# Mutating a minibinder against cytosine deaminase

Target, cytosine deaminase: MDEFMQAAIAEAKQGRQEGGIPIGSVLIKDGKIVGRGHNKRVQDSDPVTHAEIDCLRNAGRIGSYRGTTLYSTLMPCYLCAGAVVQFGIKKVIAGESRTFPGAKEFMISHGVEVIDLNLDECEQMMSEFIQTNPELWNEDIGK

Starting binder: VEQLLKNVAQTSKPQPENPDLTQAQHRRAAQSKIRVLRKALRQARAEGESAALKAKIRRLIRIARRLARARSAGERNALKREILRVLDQ

Predicted structure:
């Protein structure tokens, strides 16, 4: 498994340990992690701090997102996909999209290369959370 | 105030620890809890909540500070259970 996806999974597991939704992200520039984060909707009582948003916030002002790759354990939603397109991030690698289809086609239509690794570990981690915390998950996706 | 305390309850549920987490990661998680509790205290003051509720929130902040300094899974889970006990009062 790619070390960057392993880092995103580690972020997701930290979020789960904290009692939150187990979604993690890392941002890669020049072969290095320049940002990492995980969903903090519950931990910080912040409905917009999805994994990708936390990751970008923690990366801070890096000048340009040119040449960066965003890894997420789950296919980005429309909120996070908007940030991807707005900042010109041209490559997204998702761990899975079976538990949530996300905004894959939106990103592709805006010139983003989207790779779905369809990893069982990512799917199982999300499925376990959804089974035991359906109300927290439904809230995060507007249902 | 109620929703913020529900968030603190959710993040205080005991569970088997991931052994790969570092002390710094545990400290940061506890610090997030402290920030949420301080927000709850500010809201309680602004909304004129009872002295008892404000005292409860201050007690929760003290326990979360101990959680940030805890060095073992056993100590962290004991402090999380104490937080839940106080919330249930």
């Amino acid at each position: 498994m790619d070390e960057f996806m392993q880092a995103a999974i580690a972020e997701a597991k930290q979020g789960r340990q904290e009692g939150g939704i187990p979604i993690g992200s890392v941002l890669i520039k020049d072969g290095k992690i320049v940002g990492r984060g995980h969903n903090k909707r519950v931990q910080d009582s912040d409905p917009v701090t999805h994994a990708e948003i936390d990751c970008l916030r923690n990366a801070g002002r890096i000048g340009s997102y040119r040449g960066t790759t965003l890894y997420s354990t789950l296919m980005p939603c429309y909120l996070c996909a908007g940030a991807v397109v707005q900042f010109g991030i041209k490559k997204v690698i998702a761990g899975e999209s079976r538990t949530f289809p996300g905004a894959k086609e939106f990103m592709i239509s805006h010139g983003v290369e989207v790779i779905d690794l369809n990893l069982d570990e990512c799917e199982q981690m999300m499925s376990e959370f959804i089974q035991t915390n359906p109300e927290l998950w439904n809230e995060d996706i507007g249902k | 105030v109620e929703q913020l305390l529900k968030n603190v309850a959710q993040t205080s549920k005991p569970q088997p620890e991931n052994p790969d987490l570092t002390q710094a990661q545990h400290r940061r998680a506890a610090q997030s809890k402290i920030r949420v509790l301080r927000k709850a205290l500010r809201q309680a003051r602004a909304e004129g909540e009872s002295a008892a509720l404000k005292a409860k929130i201050r007690r929760l902040i003290r326990i979360a500070r101990r959680l940030a300094r805890a060095r073992s899974a056993g100590e962290r889970n004991a402090l999380k259970r104490e937080i839940l006990r106080v919330l249930d009062q």

All structures and binding outcomes here are computed predictions, and none has been checked by experiment.

1. The starting binder is the first template, the design to which mutations are applied. In its helix 1, Q10 hydrogen-bonds to the backbone of target G19 and rests on V42 and L136, while T11 lies against target E18, V42 and Q43. Is the Q10R/T11N variant a stronger or weaker binder than the template?

Prediction: Much weaker, so the template stays. No reliable bound arrangement emerges. Arginine may be too long for glutamine's niche, and asparagine lacks threonine's methyl group, but either mutation could be responsible.

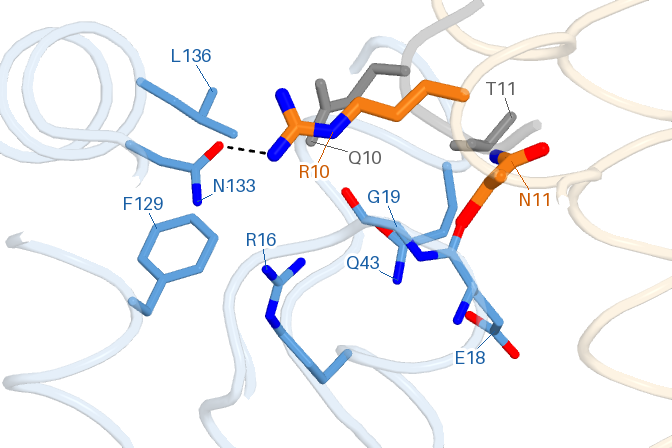
Q10R and T11N near target E18, G19, Q43 and L136, with old side chains in gray, new ones in orange and target residues in blue. Throughout, dashed lines are the polar contacts of just the one model drawn; the text follows the consensus of the predictions, so the two can differ.

2. Binder L4, in helix 1, only grazes target S45, and binder E17, in the following loop, only grazes target Q17. Suppose L4F and E17W are present. Does the design become a poorer binder?

Prediction: No, about as good as before, and the template is kept. F4 settles against target S45, and W17 against K13, R16, M125 and E128. Binder Q15 gains a hydrogen bond to target R16 and contact with G19, and binder P16 meets R16. However, Q15 loses its hydrogen bonds to the target backbone, and binder N18 loses its bond to target Q17. The added packing may simply offset these losses.

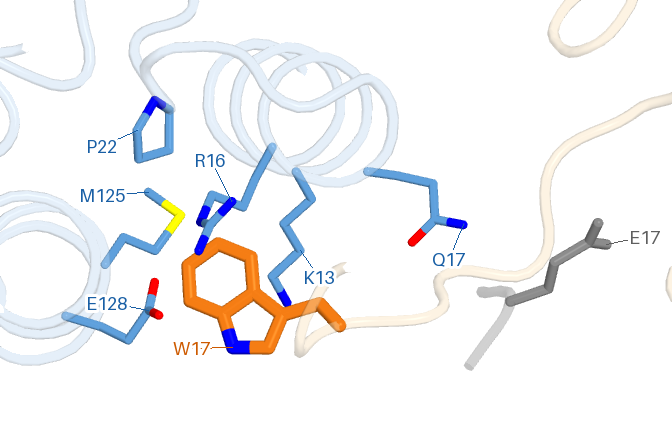
E17W beside target K13, R16, M125 and E128, with the old binder laid onto the new pose.

3. Binder N7, in helix 1, touches and hydrogen-bonds to target S45, and binder S32, in helix 2, hydrogen-bonds to target D44. Does introducing N7F and S32H hurt binding?

Prediction: Yes, modelled binding suffers badly, and the binder can no longer be placed with confidence. Both mutations put rings where small polar side chains were, which may crowd this polar patch or break its hydrogen bonds.

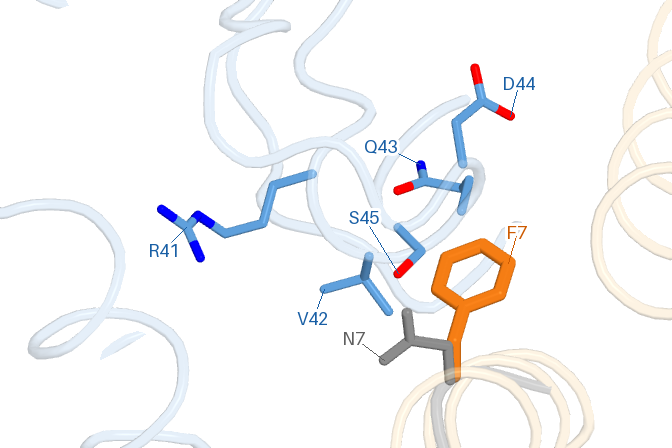
N7F near target V42, D44 and S45, with the variant laid onto the template's pose.

4. N7M replaces the binder's hydrogen-bonding partner for target S45, and Q10F replaces the amide that reaches target G19 beside V42 and L136. What does this helix 1 pair do to affinity?

Prediction: It sharply lowers the expected affinity, leaving no trustworthy complex. Neither new side chain can donate a hydrogen bond, which suggests that hydrophobic bulk is a poor substitute for at least one of these amides.

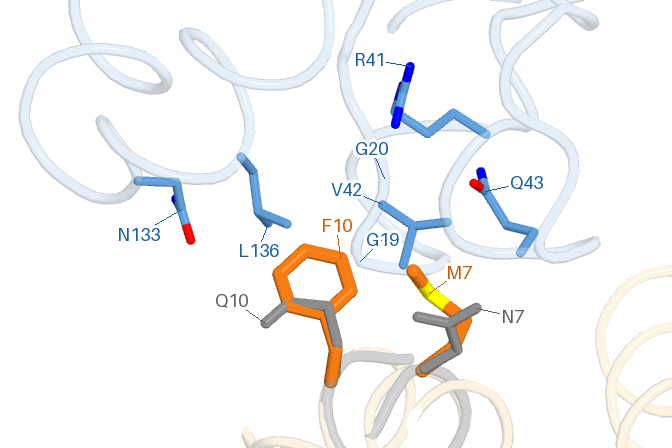
Q10F and N7M near target G19, V42 and L136, with the variant laid onto the template's pose.

5. Binder Q15, in the loop, hydrogen-bonds to the backbone of target R16 and Q17 and leans on Q17, while binder L4 hardly reaches target S45. Is the L4V/Q15Y variant a stronger or weaker binder than the template?

Prediction: Stronger, and it becomes the template. Y15 lies against target R16 and Q17, V4 remains marginal, and binder T11 loses contact with target V42. An aromatic ring can cover the carbon stretches of arginine and glutamine, which may outweigh the lost hydrogen bonds. The contribution of L4V is not separated out, however.

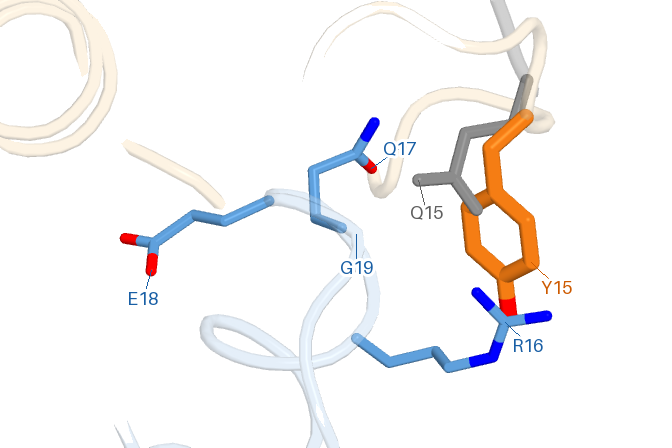
Q15Y beside target R16, Q17, E18 and G19.

6. In binder helix 2, A29 sits against target E18 and V36 against target D44. Suppose A29N and V36E are present. Does the design become a poorer binder?

Prediction: Yes, a far poorer one, with no dependable pose, so both mutations are dropped. Glutamate would bring a negative charge up to target D44, and asparagine may not fit the space alanine occupies.

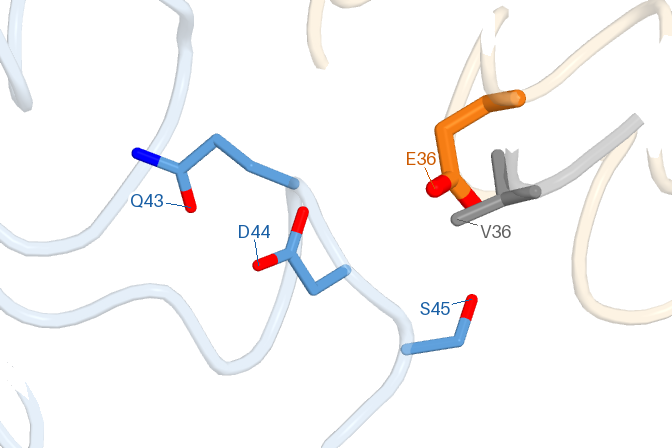
V36E beside target Q43, D44 and S45.

7. Binder L21, in the loop, rests on target Q14 and Q17, and binder V36 still touches target D44. Would making L21I and V36H harm binding?

Prediction: No, it helps, and this variant is the new template. I21 keeps leucine's partners, H36 both touches and hydrogen-bonds to target D44, and binder H26 now meets target Q17. In exchange, D44 loses its hydrogen bond from binder S32 and a salt bridge with binder R35, and binder T11 leaves target Q43. Histidine plausibly suits a carboxylate better than valine does, though isoleucine's different branching could also help seat the loop.

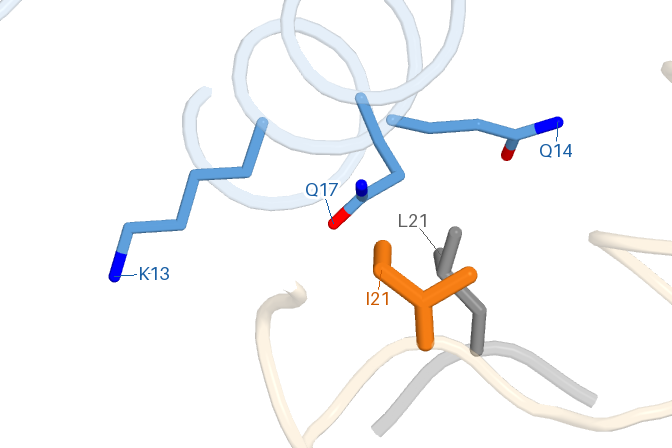
L21I beside target K13, Q14 and Q17.

8. In binder helix 2, Q25 lies against target Q14 and hydrogen-bonds to it, while H26 contacts target Q17, which the binder's loop residue E17 just brushes. What do E17Q, Q25R and H26F together do to affinity?

Prediction: They greatly lower the computed affinity, and the template is unchanged. The binder's placement becomes uncertain. Disrupting the glutamine pairing with target Q14 is one possible cause, but the three mutations cannot be disentangled.

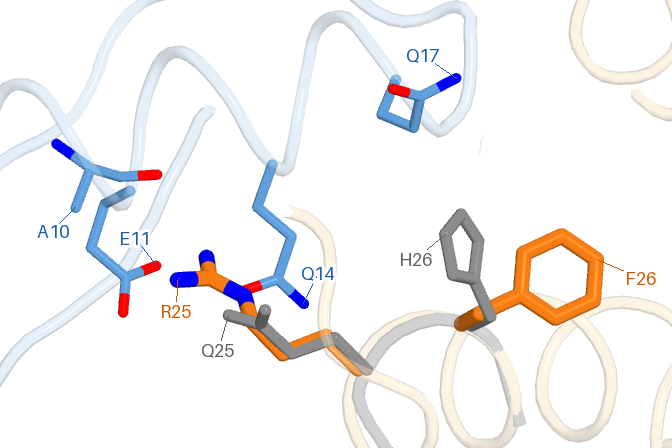
Q25R and H26F near target Q14 and Q17, with the variant laid onto the template's pose.

9. Binder Y15 covers target R16 and Q17. Its loop neighbor P16 scarcely meets target Q17, and Q3 in binder helix 1 scarcely meets target S45. Is the Q3L/Y15E/P16Y variant a stronger or weaker binder than the template?

Prediction: Far weaker, with no convincing complex. Glutamate could in principle pair with target R16, but it gives up the ring's broad surface. Removing proline may also loosen the loop.

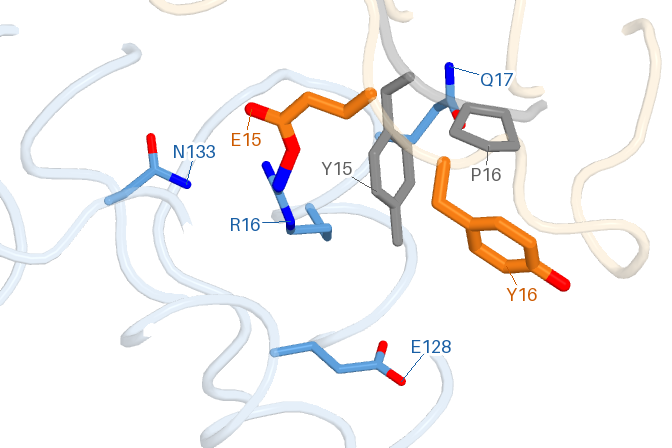
Y15E and P16Y near target R16, Q17 and E128.

10. In the current template, binder Q10 hydrogen-bonds to target N133 as well as the G19 backbone, and still touches V42 and L136. Binder A29 only skims target E18. Suppose Q10N and A29E are present. Does the design become a poorer binder?

Prediction: Yes, a much poorer one, and no pose is reliable. Asparagine keeps the amide but is one carbon shorter, so it may fall short of glutamine's partners. Binder E29 could also be repelled by target E18.

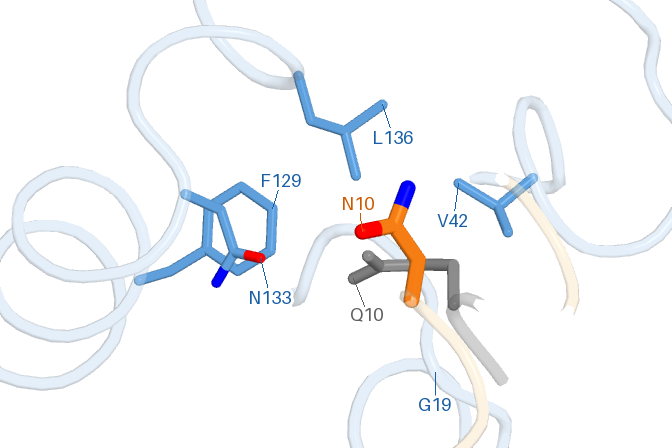
Q10N among target G19, V42, N133 and L136.

11. Binder T11 now rests on target E18, with binder Y15 nearby on target R16 and Q17. Does introducing T11N and Y15E hurt binding?

Prediction: Yes, expected binding suffers severely, and the binder finds no well-defined position. Both mutations exchange packing surface for more polar groups, a plausible cause. Each has appeared in another unfavorable variant, but neither has been tested alone.

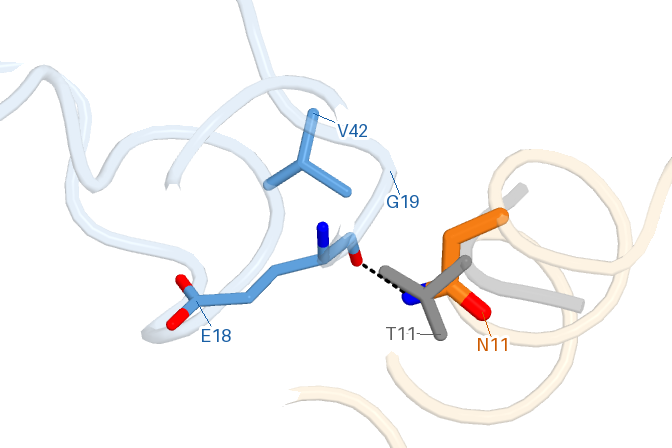
T11N beside target E18, G19 and V42.

12. Binder I21 lies on target Q14 and Q17, while K80, in binder helix 4, makes only glancing contact with that Q17. What do I21D and K80E do to affinity?

Prediction: They lower the modelled affinity steeply, leaving the bound arrangement unresolved. Aspartate is short, charged and costly to shield from water, so it probably cannot replace isoleucine's packing. The charge reversal at position 80 may contribute too.

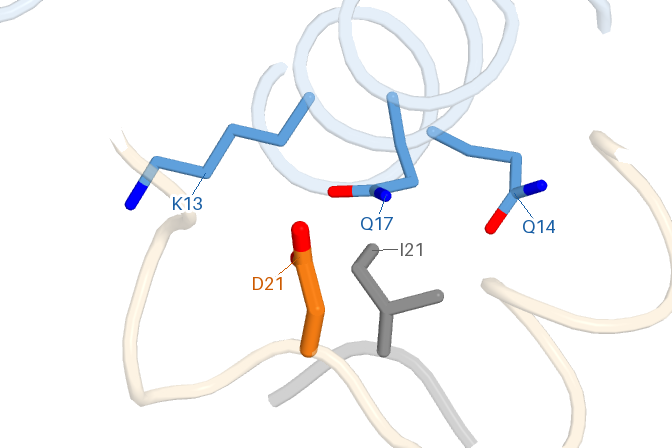
I21D beside target K13, Q14 and Q17.

13. Q3F alters a binder residue at the fringe of target S45, and Y15H changes the ring that lies on target R16 and Q17. Is this variant a stronger or weaker binder than the template?

Prediction: Much weaker, without a credible pose. Histidine's smaller, more polar ring may not cover what tyrosine does, although an effect of binder F3 cannot be excluded.

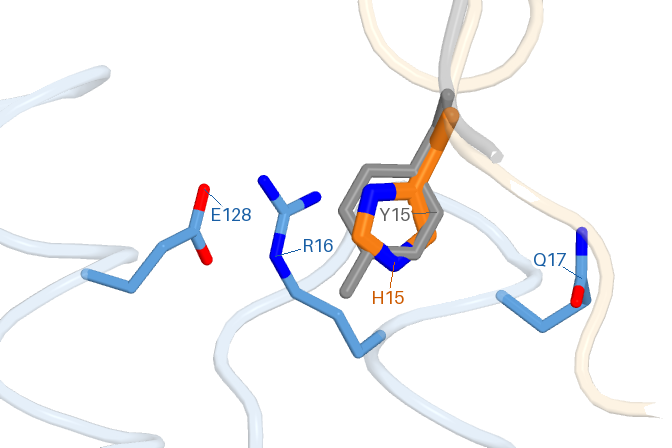
Y15H near target R16, Q17 and E128.

14. Binder Q10 bridges target G19 and N133, binder A29 lightly meets target E18, and binder H36 hydrogen-bonds to target D44. Suppose Q10N, A29L and H36M are present. Does the design become a poorer binder?

Prediction: Yes, poorer by a wide margin, and its contacts cannot be assigned with confidence. Each mutation offers a possible reason: a shortened amide at 10, extra bulk at 29, and the loss of a hydrogen-bond donor at 36.

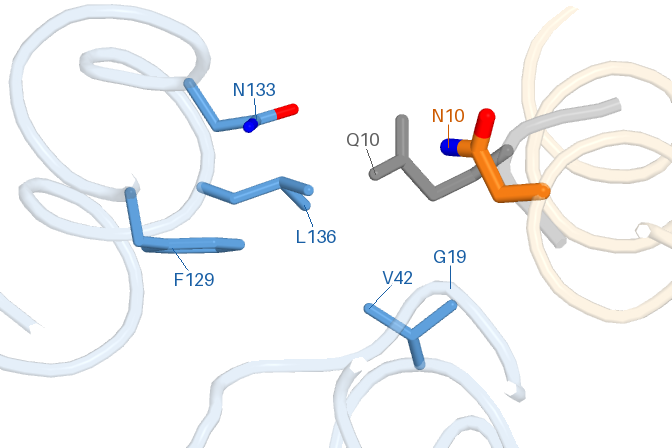
Q10N near target G19, V42, F129, N133 and L136.

15. Binder Q3 has little contact with target S45, whereas binder Y15 lies across target R16 and Q17. Would making Q3K and Y15L harm binding?

Prediction: Yes, computed binding suffers greatly, so the template stays. K3 remains peripheral, and L15 touches target Q17 but not R16. This suggests that a hydrophobic side chain is not enough at 15 and that engaging R16 matters, though so small a change in contacts may not explain the whole drop.

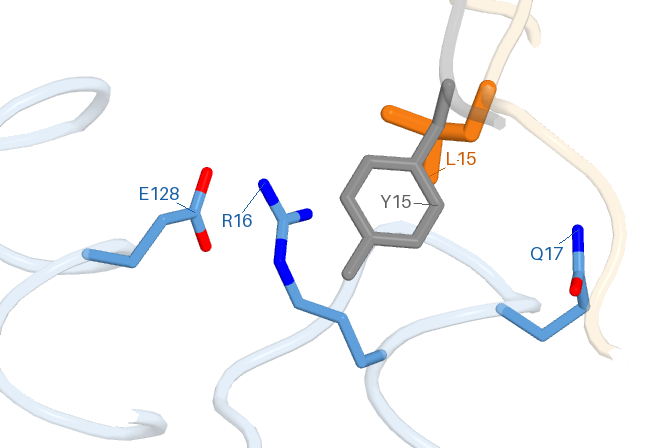
Y15L near target R16, Q17 and E128.

16. Binder N18, in the loop, hydrogen-bonds through its backbone to target Q17. Binder R45 in helix 2 and L84 in helix 4 make no consistent contact with the target. What do N18Y, R45E and L84V do to affinity?

Prediction: They raise the expected affinity, and all three are kept. Y18 retains the backbone bond and spreads over target K13, R16 and Q17. Binder Y15 trades its contact with target Q17 for a hydrogen bond to E128, binder E17 settles on target Q17, and binder T11 regains target Q43. The new aromatic packing is a likely explanation, but E45 and V84, still out of steady contact, could act indirectly.

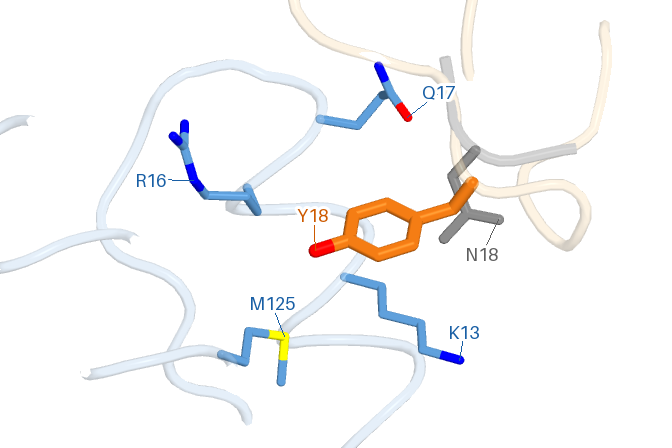
N18Y beside target K13, R16, Q17 and M125.

The best design overall carries L4V, Q15Y, N18Y, L21I, V36H, R45E and L84V. It is predicted to bind far better than the starting binder, and its interface is modelled with confidence.

Final binder: VEQVLKNVAQTSKPYPEYPDITQAQHRRAAQSKIRHLRKALRQAEAEGESAALKAKIRRLIRIARRLARARSAGERNALKREIVRVLDQ

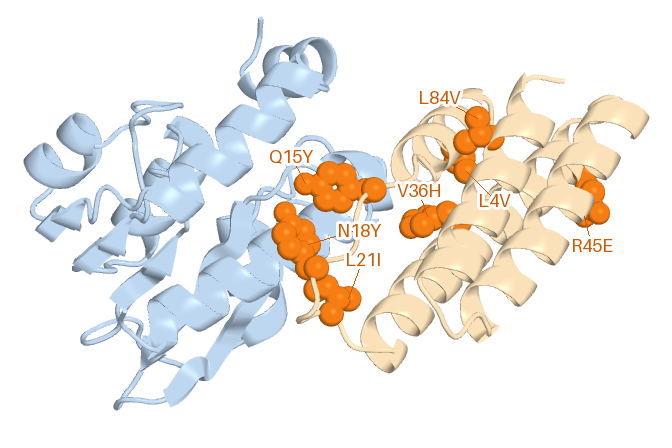
The whole final complex, with the target in pale blue, the binder in pale orange and the side chains that differ from the start as orange spheres.

What does this target want from a binder? The predictions favor packing against its long polar side chains, flanked by well-placed hydrogen bonds. Because every variant combines mutations, the preferences at single positions are inferences. In the binder's loop, they point to tyrosine at 15 for target R16 and E128, tyrosine at 18 for target K13, R16 and Q17, and a branched hydrophobic residue at 21 for target Q14 and Q17. Binder D20 adds a salt bridge to target K13.

In binder helix 1, the predictions favor keeping N7 for target V42 and S45, a full-length glutamine at 10 for target G19 and N133, and T11 against target E18 and Q43. In helix 2, they favor Q25 paired with target Q14, H26 on target Q17, a small residue at 29 beside target E18, and histidine at 36 to hydrogen-bond with target D44 and the Q43 backbone.

The predictions argue against replacing the binder's amides at 7, 10 and 25, putting asparagine at 11, enlarging 29, exchanging Y15 for histidine or leucine, and placing acidic side chains at 15, 21, 29 or 36. Extra aromatic surface is not always rewarded either: the variant with W17 gains packing, loses loop hydrogen bonds and is predicted to bind about as well as its template.